# Mutating a nanobody against DNA-damage-inducible protein I

The target, DNA-damage-inducible protein I: MRINITLDKEQKLGQQIIDAFQNEITHRVQCVFPATKVNVKKGSMTGVEAIGFDKEADRETLGSILQEIWEDDSWR

The starting nanobody, numbered sequentially along its chain: QVQLQESGGGLVQPGGSLRLSCAASGFTFSNSWMSWVRQAPGEGREWVSVINPDGSRTYYVDSVKGRFTIARDNVKNTLYLLMDSLKSDDTAVYYCAKAYGFLMANWPSYWGQGTQVTVSS

Predicted starting complex, target first:
Amino acid sequence: MRINITLDKEQKLGQQIIDAFQNEITHRVQCVFPATKVNVKKGSMTGVEAIGFDKEADRETLGSILQEIWEDDSWR
Amino acid sequence: QVQLQESGGGLVQPGGSLRLSCAASGFTFSNSWMSWVRQAPGEGREWVSVINPDGSRTYYVDSVKGRFTIARDNVKNTLYLLMDSLKSDDTAVYYCAKAYGFLMANWPSYWGQGTQVTVSS
Repeated sequence: MRINITLDKEQKLGQQIIDAFQNEITHRVQCVFPATKVNVKKGSMTGVEAIGFDKEADRETLGSILQEIWEDDSWR
Repeated sequence: QVQLQESGGGLVQPGGSLRLSCAASGFTFSNSWMSWVRQAPGEGREWVSVINPDGSRTYYVDSVKGRFTIARDNVKNTLYLLMDSLKSDDTAVYYCAKAYGFLMANWPSYWGQGTQVTVSS
């Protein structure tokens, strides 16, 4: 399982904040999906590529984790 | 089985309006995030708008803010995209997609066959 997150570069987030976001996601995702690799980069449009999450329940769980972190402004 | 069927596309002049509809079945629509994603010729897919299960949170890509409105009818299990002030840059195939929150809107596992929107004078 692998998660590639792109953050819109117009958000002008520093690398330290991006690294904290990646670490938070990695920690919370690995509590449920232990072998998952998480990468966060800057790009033209905010989005996620979630490889190996073929089960509906897994997509629902991942989506809930990511949405909770996204709505929590403490990481940015 | 998740099924999504888009309709309401067509040919329209710049400045015109369209309403897209998406009939949904095979899942509990009222518990699901939904999105519209579009693909122009020769381009990748771009999320356009996202709506949460009860419709209280909506997200739009900057290029459509103030012109497009996402809406849902949880009684009819139908997703809508109201498009106003259409521009040639809006020309694309529009897909209805089951989403899993805002960040995953560009990673659908379930999406329809699409409806063509063409904005041309």

All structures and outcomes here come from computed predictions, not measurements.

## 1. W107F

W107F, in the nanobody's CDR3 loop, leaves predicted binding about the same. Trp107 lies against the target's Glu49 and Ala50 and hydrogen-bonds to the Ala50 backbone. Phenylalanine's ring cannot donate that bond, but it touches target Val48 and Glu49, which may compensate. The starting sequence remains the working design.

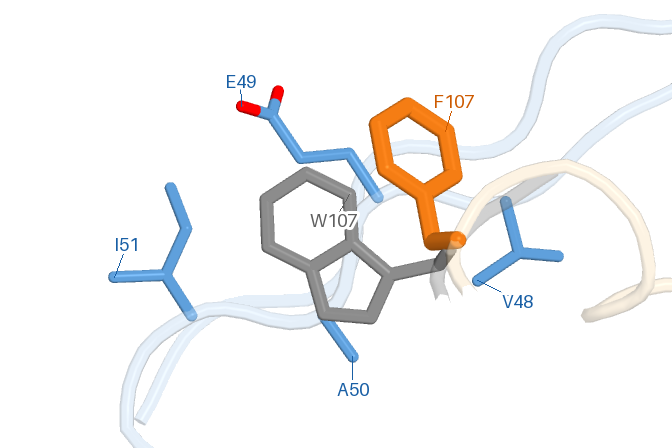
W107F, with the old side chain in gray, the new one in orange, and target Val48, Glu49, Ala50 and Ile51 in blue. Only one of the repeated predictions is pictured each time, with dashes for its possible hydrogen bonds; the text counts only contacts that most of the models share.

## 2. Y59V and G101L

Combining Y59V in CDR2 with G101L in CDR3 makes a far poorer predicted binder. Both original residues only graze the target's Gln67, and the variant cannot be placed reliably on the target. Leucine may crowd a space that suited glycine, or the tyrosine may matter more than it appears to.

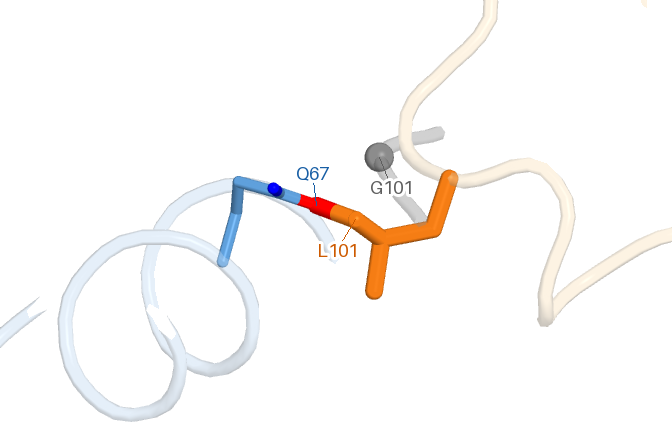
G101L beside the target's Gln67.

## 3. W33S

With W33S in CDR1, predicted binding is much weaker. Trp33 rests against Gln67 on a target helix, whereas the serine variant has no dependable modelled position. A small polar side chain probably cannot replace the broad face of the indole ring.

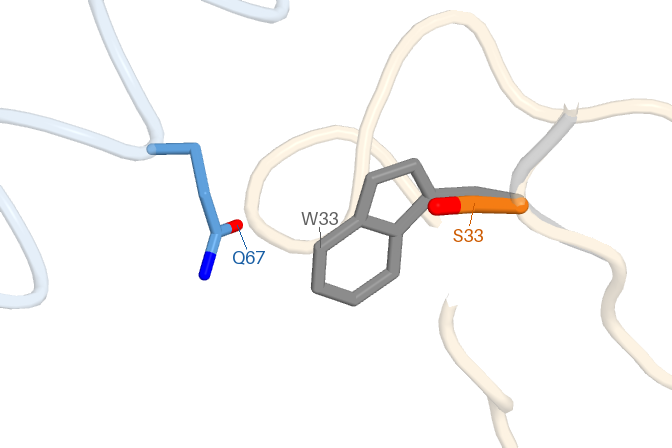
W33S near target Gln67, with the variant overlaid on the earlier design's pose.

## 4. W33Y and N106Y

W33Y together with N106Y in CDR3 is expected to hurt. Trp33 covers target Gln67, while Asn106 has no consistent partner. The new complex is too uncertain to read contacts from, so this variant alone cannot assign blame.

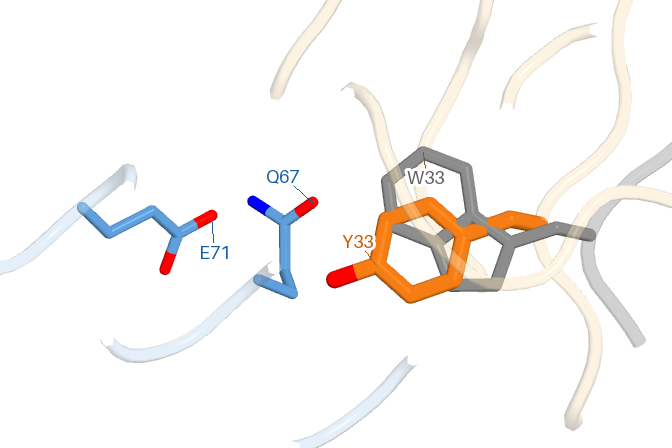
W33Y with the target's Gln67 and Glu71.

## 5. N106Y

N106Y alone gives a better predicted binder and becomes the working design. Neither asparagine nor tyrosine holds a steady target contact here. Next door, Trp107 gains packing against target Arg59 but loses Glu49 and its bond to the Ala50 backbone, and the nanobody's Lys98 loses its salt bridge to target Glu60. These shifts do not clearly explain the gain. The result does point to W33Y as the previous variant's problem.

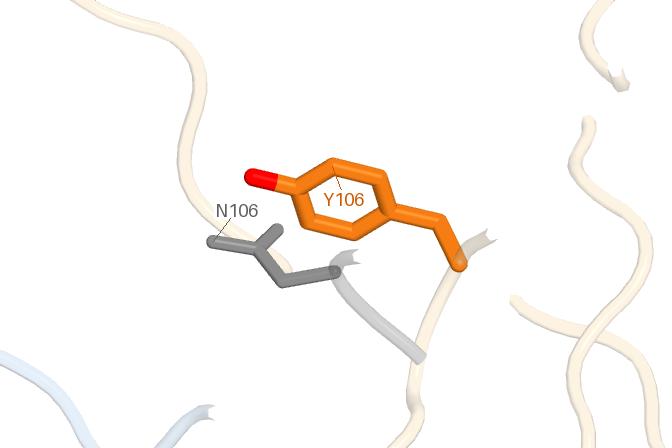
N106Y, with no target residue near enough to draw.

## 6. F102Y

F102Y in CDR3 makes no appreciable difference to predicted binding and is not kept. Either ring sits against the target's Thr46 and Trp70, and the residue's backbone hydrogen bond to Gln67 persists. The added hydroxyl finds no evident partner in this model.

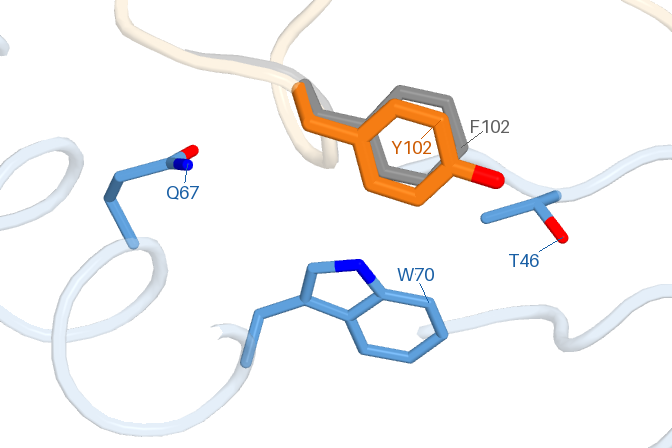
F102Y among target Thr46, Gln67 and Trp70.

## 7. W33V

W33V is predicted to destabilize the complex severely. With the tryptophan that covered target Gln67 gone, no convincing arrangement emerges. Valine is hydrophobic and tyrosine aromatic, yet neither appears to substitute, suggesting that the indole's size and shape matter.

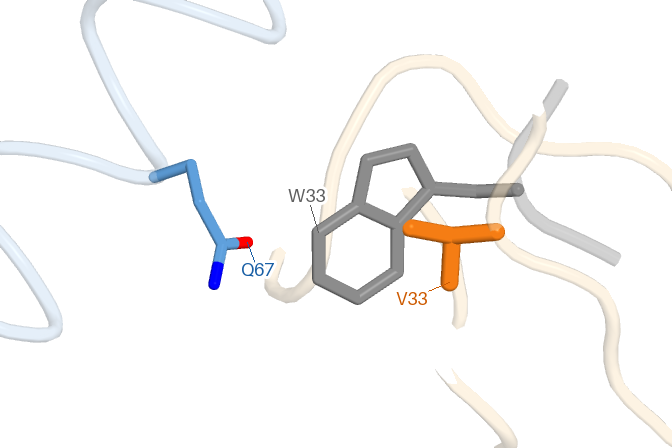
W33V next to the target's Gln67.

## 8. W33V and F102Y

The variant carrying W33V and F102Y is predicted to bind far more weakly. In the working design, Trp33 meets target Gln67 and the Phe102 ring meets Thr46 and Trp70, but their replacements cannot be located with confidence. The single mutations implicate W33V, and Tyr102 offers no rescue.

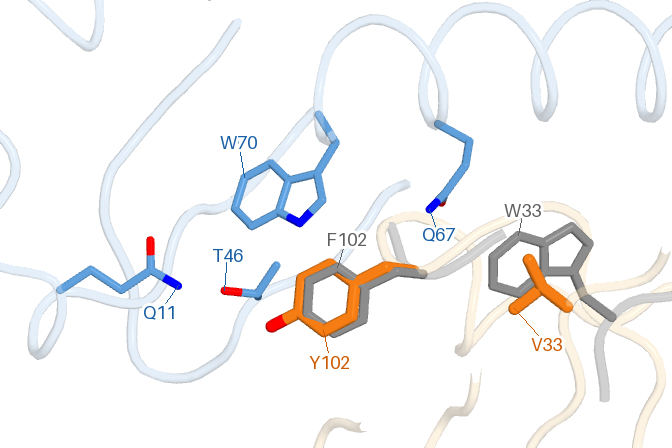
F102Y and W33V with target Gln11, Thr46, Gln67 and Trp70.

## 9. G101A and F102Y

With G101A and F102Y, predicted binding is stronger, and both join N106Y in the working design. Where Gly101 only brushed target Gln67, Ala101 nestles against Gly63. A glycine in a helix leaves a shallow hollow that a methyl group can plausibly fill. Tyr102 preserves the contacts with target Thr46, Trp70 and Gln67. Since F102Y alone was neutral, the gain seems to need the alanine, by itself or in partnership.

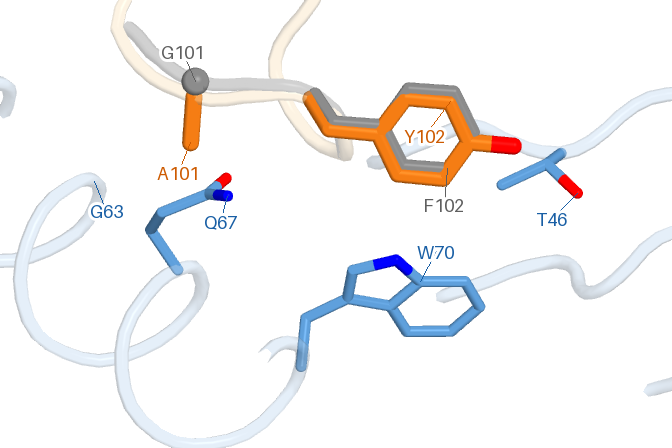
F102Y and G101A with target Thr46, Gly63, Gln67 and Trp70.

## 10. Y102F

The reversion Y102F, which leaves Ala101 in place, produces a much poorer predicted binder. Tyr102's packing against target Thr46 and Trp70 gives way to an ill-defined complex. The two rings were interchangeable beside Gly101, so Ala101 and Tyr102 appear to work as a pair. The contacts do not reveal why the hydroxyl now matters so much.

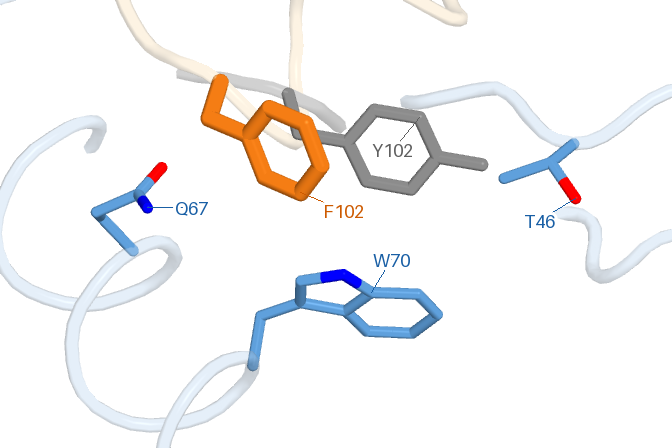
Y102F beside target Thr46, Gln67 and Trp70.

## 11. L103F and W107F

L103F and W107F, both in CDR3, are expected to hurt badly. Leu103 pairs backbone to backbone with Val48 on a target strand and touches Trp70, while Trp107 now lies against target Ala50, Phe53 and Arg59. The variant yields no trustworthy geometry. W107F was tolerated earlier, so crowding by Phe103 is plausible, but that tolerance was seen in a different background.

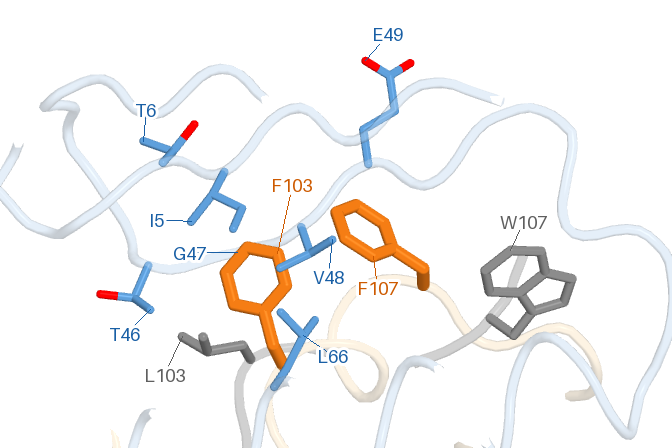
L103F and W107F overlaid on the earlier design's pose, with target residues including Thr46, Val48, Glu49 and Leu66.

## 12. R57K and Y59N

After R57K and Y59N in CDR2, predicted binding is far weaker. Arg57 forms a salt bridge with target Glu71, and Tyr59 in the working design hydrogen-bonds to Gln67. Lysine keeps the charge and asparagine can hydrogen-bond, but their shapes and reach differ from the originals. The model is too uncertain to show what either does.

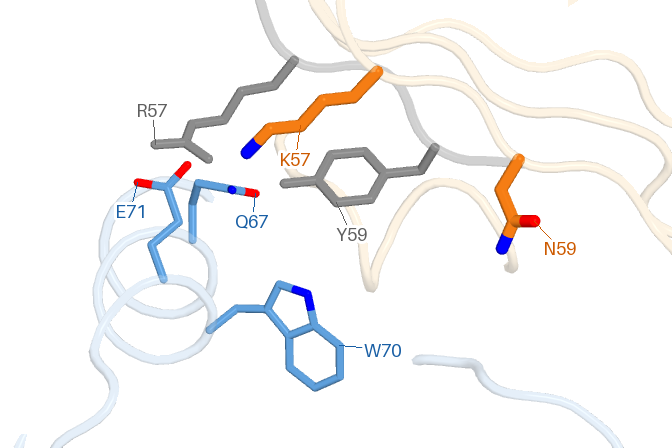
R57K and Y59N near target Gln67, Trp70 and Glu71.

## 13. Y102W and W107Y

Y102W with W107Y is predicted to destabilize the complex greatly, leaving no reliable set of contacts. Tryptophan may be too bulky for Tyr102's place by target Thr46 and Trp70, or tyrosine may cover too little of Trp107's patch on Ala50, Phe53 and Arg59. The two effects cannot be separated here.

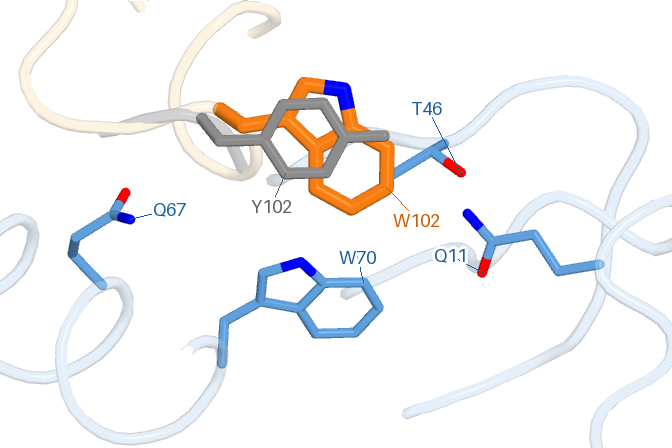
Y102W with target Gln11, Thr46, Gln67 and Trp70.

## 14. Y59N

With Y59N alone, the nanobody is predicted to bind much more weakly, and its placement becomes unclear. Asparagine is probably too short to reproduce Tyr59's hydrogen bond to target Gln67. This mutation could account for the loss in variant 12, leaving the effect of R57K unknown.

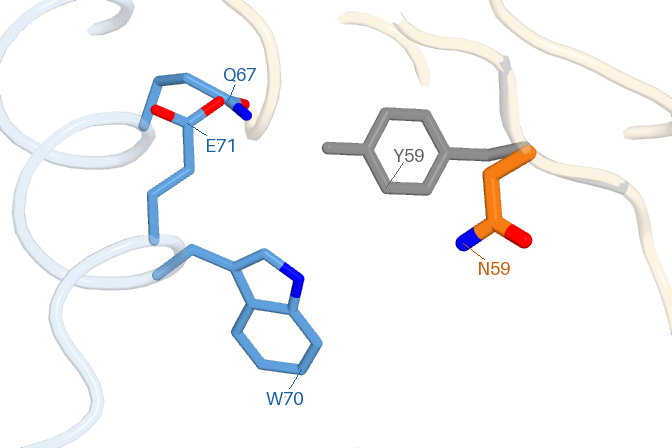
Y59N superimposed on the earlier design's pose, near target Gln67, Trp70 and Glu71.

## 15. Y102H

Y102H gives a poorer predicted binder. Histidine retains the backbone bond to target Gln67 and the contact with Trp70, to which it also hydrogen-bonds, but it loses Thr46. The nanobody's Tyr59 gains a bond to target Glu71. The new polar contacts apparently do not repay the packing lost with the smaller ring, and Tyr102 stays.

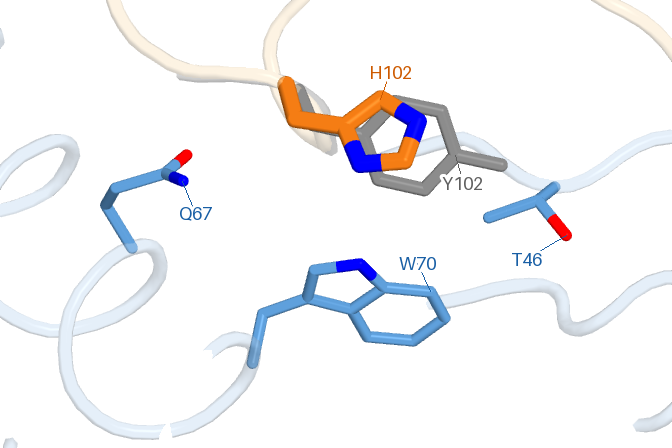
Y102H among target Thr46, Gln67 and Trp70.

## 16. Y106N

Y106N restores the original asparagine, and the variant is predicted to bind more tightly, becoming the working design. Tyr106 had no lasting contact, but Asn106 now settles against target Gly47 and Val48 and hydrogen-bonds to the Val48 backbone. The nanobody's Tyr102 also gains a bond to target Gln11.

These gains seem to outweigh the costs. The nanobody's Lys98 loses its salt bridge to target Glu56, its Tyr110 loses a hydrogen bond to target Arg59, and its Asp62 meets the target's similarly charged Glu10. Asn106 had no steady partner at the start, so Ala101 and Tyr102 may have changed how the loop sits.

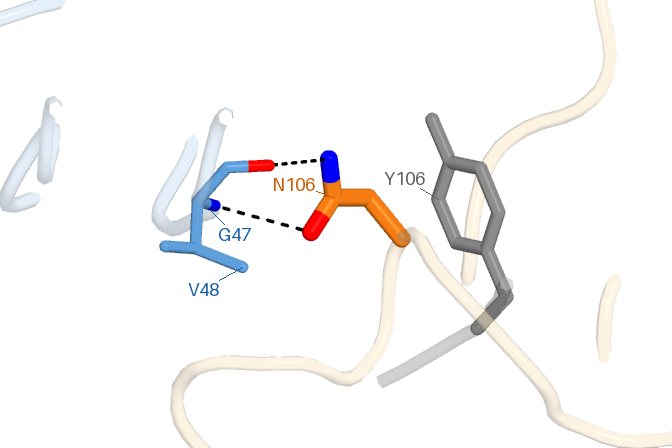
Y106N beside the target's Gly47 and Val48.

## The final design

The best design overall: QVQLQESGGGLVQPGGSLRLSCAASGFTFSNSWMSWVRQAPGEGREWVSVINPDGSRTYYVDSVKGRFTIARDNVKNTLYLLMDSLKSDDTAVYYCAKAYAYLMANWPSYWGQGTQVTVSS

It differs from the start only by G101A and F102Y, yet it is a far better predicted binder. Confidence in its modelled interface is moderate.

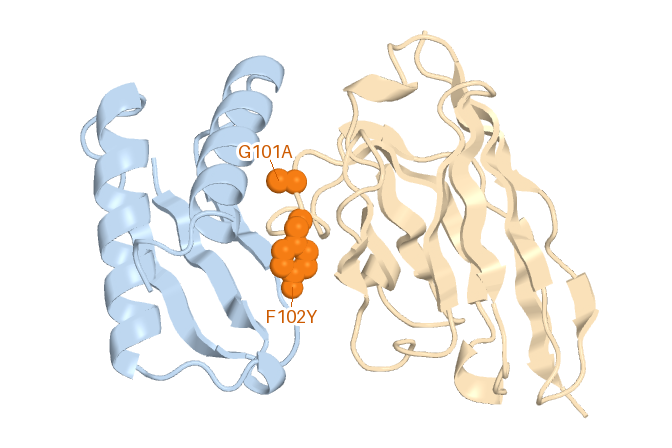
The final complex, with the target in pale blue, the nanobody in pale orange, and the G101A and F102Y side chains as orange spheres.

## What the predictions favor

CDR3 carries much of the modelled interface. The predictions favor a small alanine at 101 against target Gly63, paired with tyrosine at 102 against Thr46 and Trp70. With that pair present, they prefer asparagine at 106, where it can reach the target's Val48 backbone. Leu103 and Met104 supply aliphatic packing around target Leu66, while Tyr100 and Trp107 lay aromatic rings against target Arg59, though these roles rest mostly on modelled contacts.

Outside CDR3, the predictions favor a broad tryptophan at 33 and a long, hydrogen-bonding tyrosine at 59, both on target Gln67. The nanobody's Arg57 offers a positive charge to target Glu71, and its untested framework residues Glu46, Trp47 and Val61 surround target Met45.

The predictions argue against shrinking the nanobody's Trp33 or Tyr59, and against replacing Tyr102 beside Ala101. Extra bulk at 101 or 103 is also suspect, although it was only tried alongside other mutations.